User: How does this 63-residue minibinder sit on its target, an HTH marR-type domain-containing protein from Actinomycetes?

Target: MVGSHREAELRRAVEALYFGYRAFTSLPDRILAEYDLGRAHHRILYFVQREPGISVGSLVAVLDVSKQALHRPIRELEDLGLVTITSDPRDGRVRCLSTTAQGAKLESRLTGAQLDLLEAVFADVDSHAERSWRDVMARLVGDG

Starting design: QRITVEELAEFLEENYPDKYEELMDLIENGGDDDDGYTPDDAMDEFLLQNPEAMFEYFNFYRR

Advisor: The binder's third helix lies against target Ala40, Val65, Ser66 and Ala69, its fourth covers target Val14, Tyr18 and Tyr21, and a loop reaches target Gln68 and Arg75. All structures and outcomes here are computed predictions, with no measurements behind them. Each variant alters the best binder so far, the template, and is compared with it.

User: What does p.Gln49Asn do?

Advisor: Binder Gln49 touches target Gly38 and hydrogen-bonds to the backbone of target Arg39 and Ala40. The substitution is predicted to be neutral, so the template stays. The shorter amide keeps both bonds, which probably suffices.

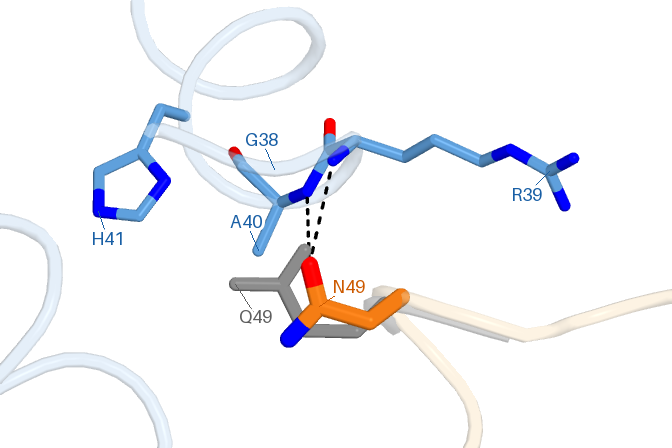
The p.Gln49Asn site, with the old side chain gray, the new one orange and target Gly38, Arg39, Ala40 and His41 blue. Throughout, dashed lines are the polar contacts of just the one model drawn; the text goes by what most predictions agree on, which may be fewer bonds.

User: And p.Pro51Asp, where a loop proline rests on target Tyr21?

Advisor: Predicted binding is essentially unchanged, and the variant is set aside. Aspartate adds a hydrogen bond to target Tyr21 and salt bridges to target Arg39 and Arg43, gains perhaps offset by the cost of stripping water from charges.

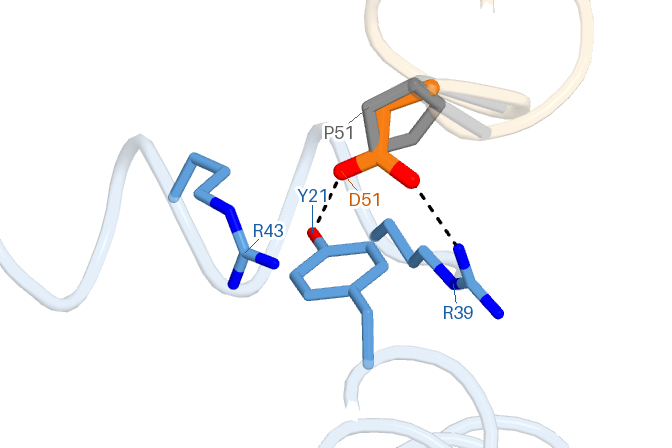
Here p.Pro51Asp appears beside target Tyr21, Arg39 and Arg43.

User: What about p.Asp34Ile + p.Asp35Pro?

Advisor: Neither loop aspartate has a consistent target partner. The pair is predicted to boost binding and becomes the template. Binder Ile34 lies against target Gln68, His71 and Arg72, while the proline only grazes Gln68. Binder Gly30 gains a backbone hydrogen bond to target Arg72, and binder Asp33 a salt bridge to target Arg75. Added nonpolar contact, a stiffer loop or both could be responsible.

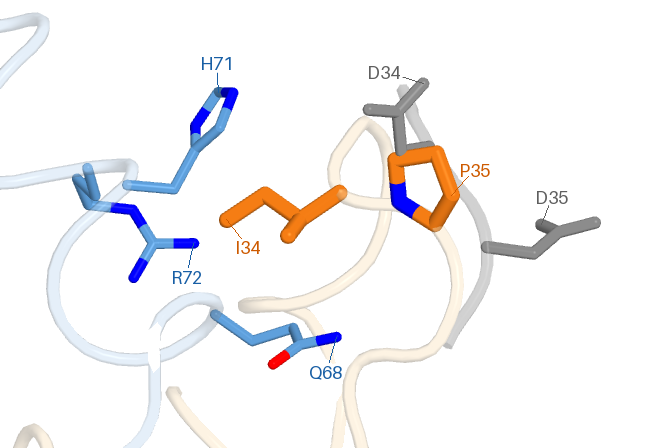
Target Gln68, His71 and Arg72 are shown with p.Asp34Ile + p.Asp35Pro.

User: How does p.Gly36Tyr + p.Tyr37Gln fare?

Advisor: In that binder loop, Gly36 skims target Gln68 and Tyr37 leans on it. The predicted effect is strongly negative. The new tyrosine finds no lasting partner, the glutamine hardly reaches Gln68, and hydrogen bonds to target Arg72 and Tyr18 disappear. Losing the original ring or glycine's flexibility may unsettle the loop.

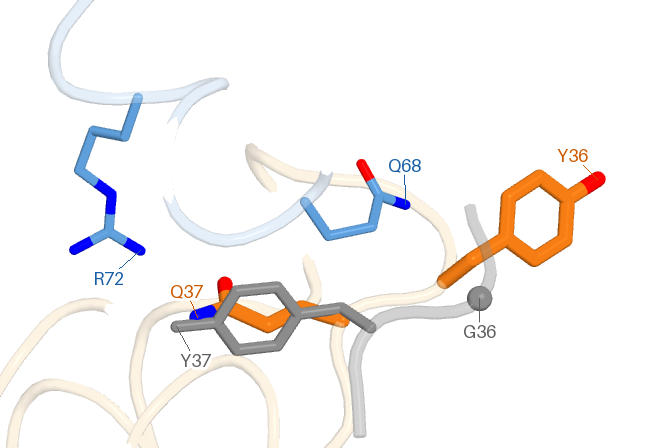
The p.Gly36Tyr + p.Tyr37Gln pair appears with target Gln68 and Arg72.

User: What happens with p.Glu45Arg + p.Phe55Arg?

Advisor: Binder Glu45, in helix three, touches target Ala69 and pairs with target Arg72; binder Phe55, in helix four, covers target Val14, Leu17 and Tyr18. This variant is predicted to be highly deleterious. No reliable pose emerges, so its contacts are unknown. Charge repulsion and loss of a hydrophobic anchor are both plausible.

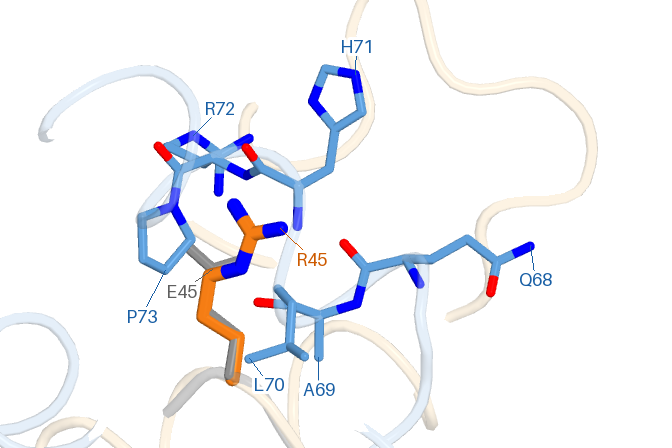
With the variant overlaid on the earlier pose, p.Glu45Arg appears near target Ala69, Arg72 and Pro73.

User: And p.Tyr16Lys + p.Pro51Asp?

Advisor: Binder Tyr16, in a loop, makes no regular target contact, while the proline meets target Tyr21 and Arg39. The predicted effect is positive, and both substitutions enter the template. Lysine stays unengaged; aspartate hydrogen-bonds to target Tyr21 and bridges target Arg39 and Arg43. An acid suits that basic patch, but it is neutral alone on the starting design, so the gain could involve the lysine or the changed template.

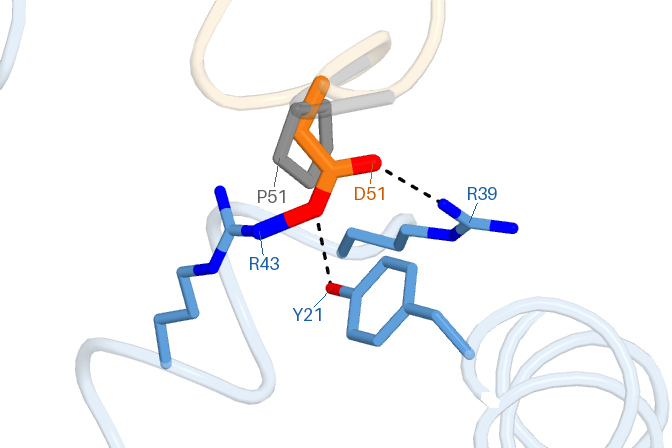
Target Tyr21, Arg39 and Arg43 are drawn around p.Pro51Asp.

User: What of p.Tyr37Glu + p.Leu48Phe?

Advisor: The loop tyrosine rests on target Gln68, and the leucine, in helix three, on target Ala40 and Val65. Together the substitutions are predicted to diminish binding sharply. Glutamate loses Gln68. Phenylalanine reaches further, to target Ile44, Leu63 and Leu70, but hydrogen bonds to target Ser66 and Arg72 vanish, suggesting that its bulk displaces neighbours.

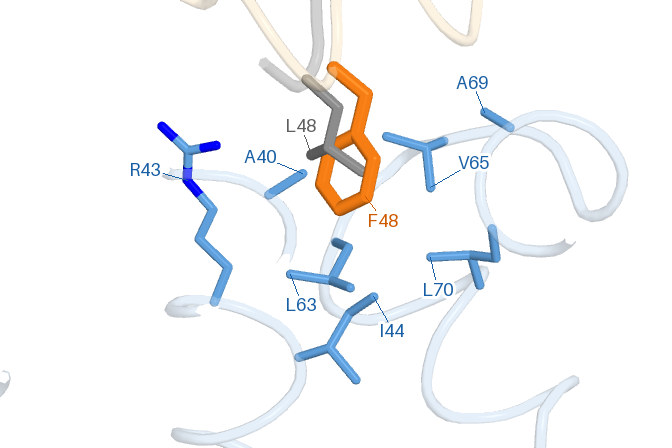
The view shows p.Leu48Phe among target Ala40, Ile44, Leu63, Val65 and Leu70.

User: How about p.Glu45Asp + p.Glu56Leu?

Advisor: Binder Glu45 pairs with target Arg72, and binder Glu56, in helix four, hydrogen-bonds to target Tyr18. A large negative effect is predicted. Aspartate keeps the salt bridge but no longer lies along Arg72, and leucine touches Tyr18 without bonding. Either the shorter reach or the missing polar group may matter.

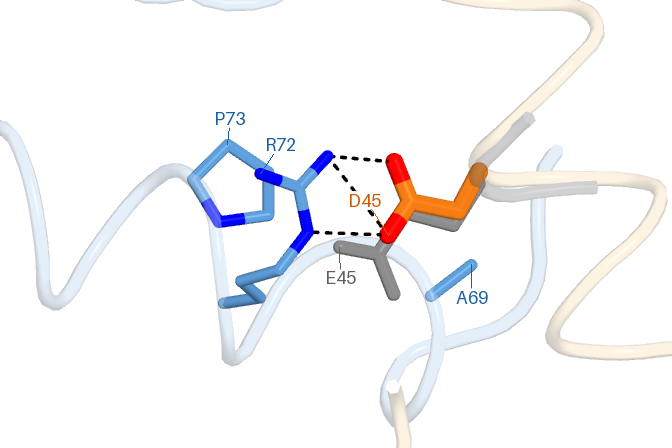
Shown is p.Glu45Asp with target Ala69, Arg72 and Pro73.

User: What does p.Leu26Phe + p.Glu52Ala do?

Advisor: Binder Leu26, in helix two, brushes target Arg72. Binder Glu52, in helix four, meets target Tyr18, Tyr21 and Arg22 and forms a salt bridge with target Arg39. The pair is predicted to be deleterious. Phenylalanine settles against Arg72, which loses its bond to binder Gly30, and alanine gives up the bridge and most of the packing. Either loss could explain it.

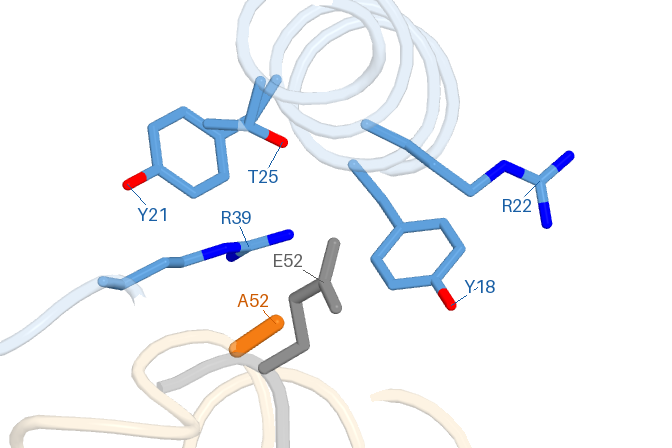
Target Tyr18, Tyr21, Arg22 and Arg39 accompany p.Glu52Ala.

User: And p.Ile34Asp + p.Leu48Phe?

Advisor: The isoleucine contacts target Gln68 and His71, the leucine target Ala40 and Val65. This is predicted to diminish binding greatly. Aspartate scarcely meets Gln68, and while phenylalanine again gains neighbours, binder Asp44 lets go of target Val65 and Ser66. Crowding would fit both variants carrying this phenylalanine, though neither isolates it.

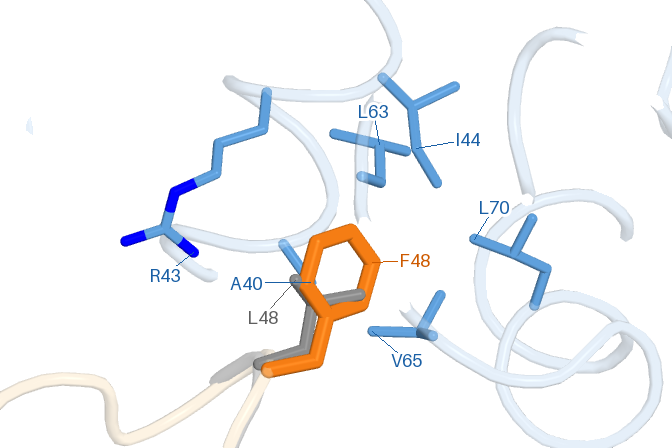
Here p.Leu48Phe is drawn with target Ala40, Arg43, Ile44, Leu63, Val65 and Leu70.

User: What about p.Leu26Lys + p.Phe60Ile?

Advisor: The leucine grazes target Arg72; the phenylalanine, in helix four, lies on target Glu15 and Tyr18. The predicted effect is negative. Lysine brings a positive charge near Arg72 and isoleucine holds neither of the ring's contacts, so repulsion and lost packing may both contribute.

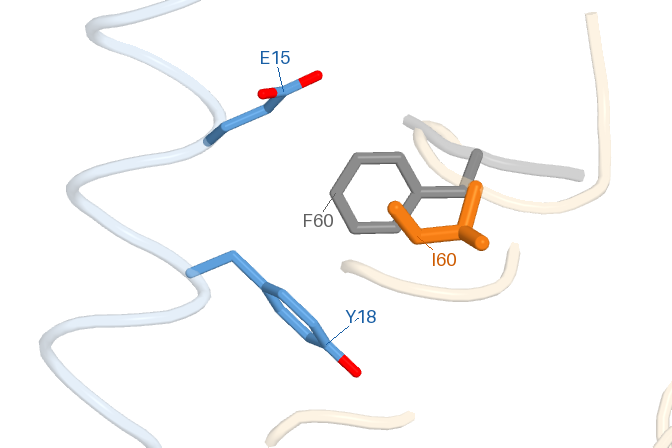
The p.Phe60Ile site appears with target Glu15 and Tyr18.

User: How does p.Gln49Asn behave on this template?

Advisor: The glutamine now also hydrogen-bonds to target His41. Shortening it is again predicted to be neutral, and glutamine stays. Asparagine drops that bond but retains those to the backbone of target Arg39 and Ala40, which seem more important.

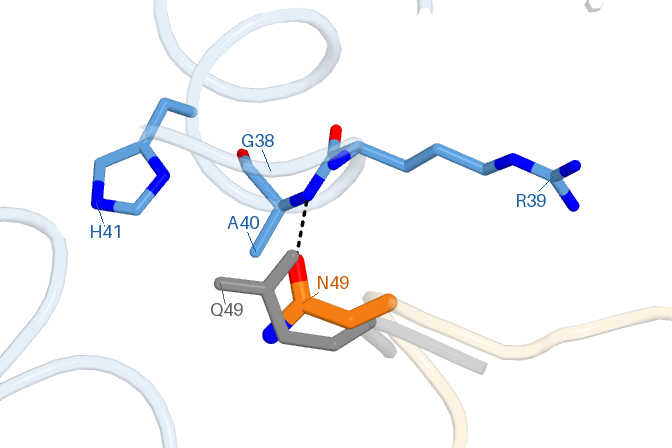
Target Gly38, Arg39, Ala40 and His41 are shown beside p.Gln49Asn.

User: And p.Arg2Pro?

Advisor: This arginine, near the binder's amino terminus, has no settled target contact. No appreciable effect is predicted, and the template stands. Proline is equally unengaged, as might be expected outside the interface.

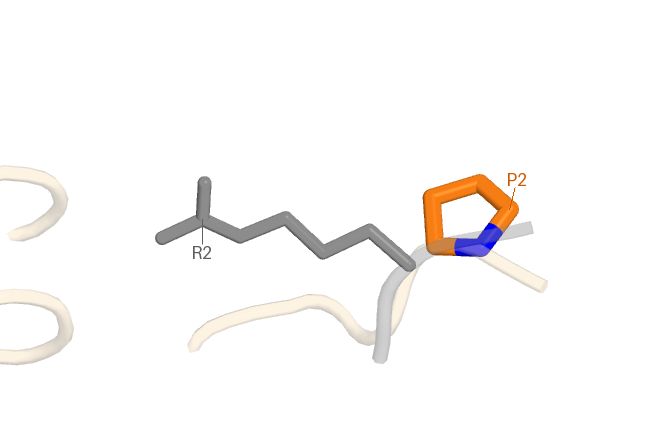
The p.Arg2Pro site has no target residue near enough to draw.

User: What happens with p.Asn15Met?

Advisor: Binder Asn15, in helix one, also lacks a regular target partner. The substitution is predicted to be beneficial and is carried forward. Methionine gains no partner either, so the contacts do not explain the result.

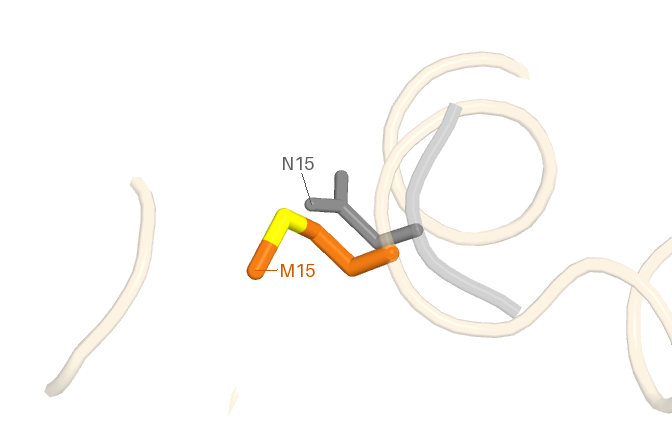
Here p.Asn15Met appears without any nearby target residue.

User: How does p.Asp41Thr + p.Glu56Arg fare?

Advisor: Binder Asp41, in helix three, hydrogen-bonds to target Ser66, as binder Glu56 does to target Tyr18. The variant is predicted to be severely deleterious. Threonine touches target Gln68 and Ala69 but loses the Ser66 bond. Arginine keeps the Tyr18 bond yet sits close to target Arg22. The lost bond, the like charges or both are probably to blame.

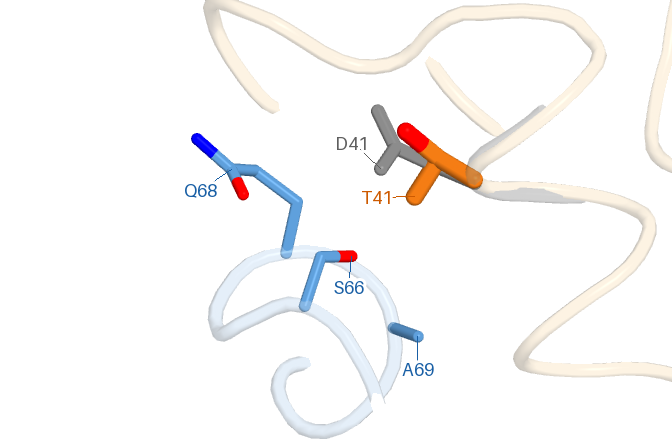
Target Ser66, Gln68 and Ala69 are drawn with p.Asp41Thr.

User: What of p.Asp33Glu + p.Glu52Tyr?

Advisor: These acids form salt bridges with target Arg75 and Arg39, respectively. The pair is predicted to diminish binding. The new glutamate keeps its bridge, while tyrosine packs broadly and hydrogen-bonds to target Thr25 and Arg39. Those additions may not make up for the lost charge pairing.

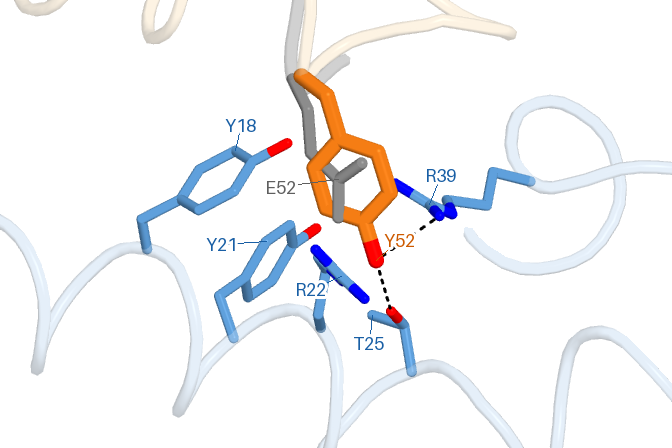
The view shows p.Glu52Tyr near target Tyr18, Tyr21, Arg22, Thr25 and Arg39.

User: And p.Leu26Ala + p.Glu52Lys?

Advisor: The leucine skims target Arg72, and the glutamate pairs with target Arg39. Here the predicted effect is strongly negative. Alanine falls out of contact; lysine lies against target Tyr18, Tyr21 and Arg22 without the bridge. Every replacement of binder Glu52 accompanies a predicted decline, suggesting that its charge matters, though each comes with a second substitution.

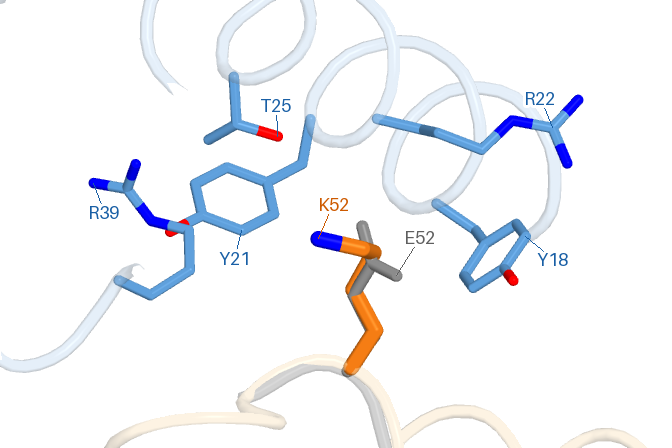
Shown is p.Glu52Lys among target Tyr18, Tyr21, Arg22 and Arg39.

User: What does p.Asp44Ala do?

Advisor: Binder Asp44, in helix three, touches target Val65 and hydrogen-bonds to the backbone of target Ser66. The substitution is predicted to be neutral and is not kept. Alanine preserves only the Val65 contact, so that hydrogen bond appears dispensable.

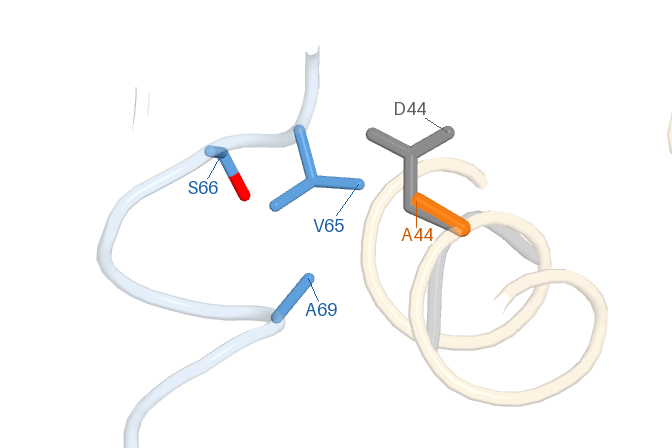
Target Val65, Ser66 and Ala69 appear beside p.Asp44Ala.

User: Which design comes out best overall?

Advisor: The one carrying p.Asn15Met + p.Tyr16Lys + p.Asp34Ile + p.Asp35Pro + p.Pro51Asp. It is predicted to bind far better than the starting design, with a confidently modelled interface.

Final design: QRITVEELAEFLEEMKPDKYEELMDLIENGGDDIPGYTPDDAMDEFLLQNDEAMFEYFNFYRR

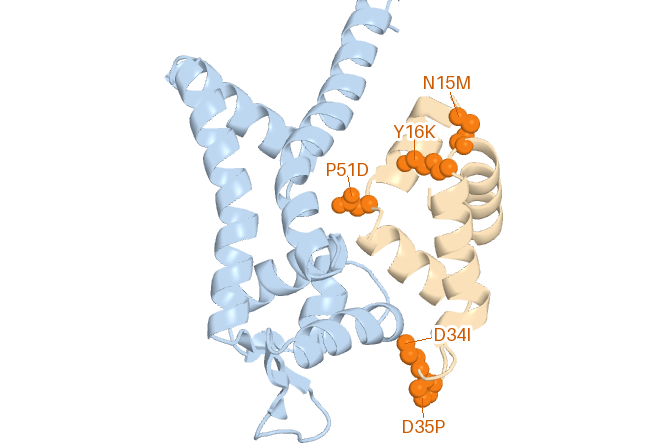
The final complex shows the target pale blue, the binder pale orange and side chains that differ from the start as orange spheres.

User: So what does this target want from a binder?

Advisor: The predictions favor acids facing its arginines: binder Asp51 and Glu52 at the patch formed by target Arg39 and Arg43, binder Glu45 at target Arg72, and binder Asp33 at target Arg75. They also favor well-fitted hydrophobic side chains: binder Ile34 and Tyr37 around target Gln68, binder Leu48 at target Ala40 and Val65, and binder Phe55 and Phe60 around target Tyr18. Binder Asp41, Glu56 and either amide at position 49 supply hydrogen bonds, while position 44 tolerates alanine. Methionine at binder position 15 is favored for no visible reason.

Most of these preferences are inferred from paired substitutions. With that caution, the predictions favor keeping positive charges away from the target's arginines and, on the binder, avoiding a bulky ring at 48, removal of the acid at 52, and disruption of Gly36 and Tyr37.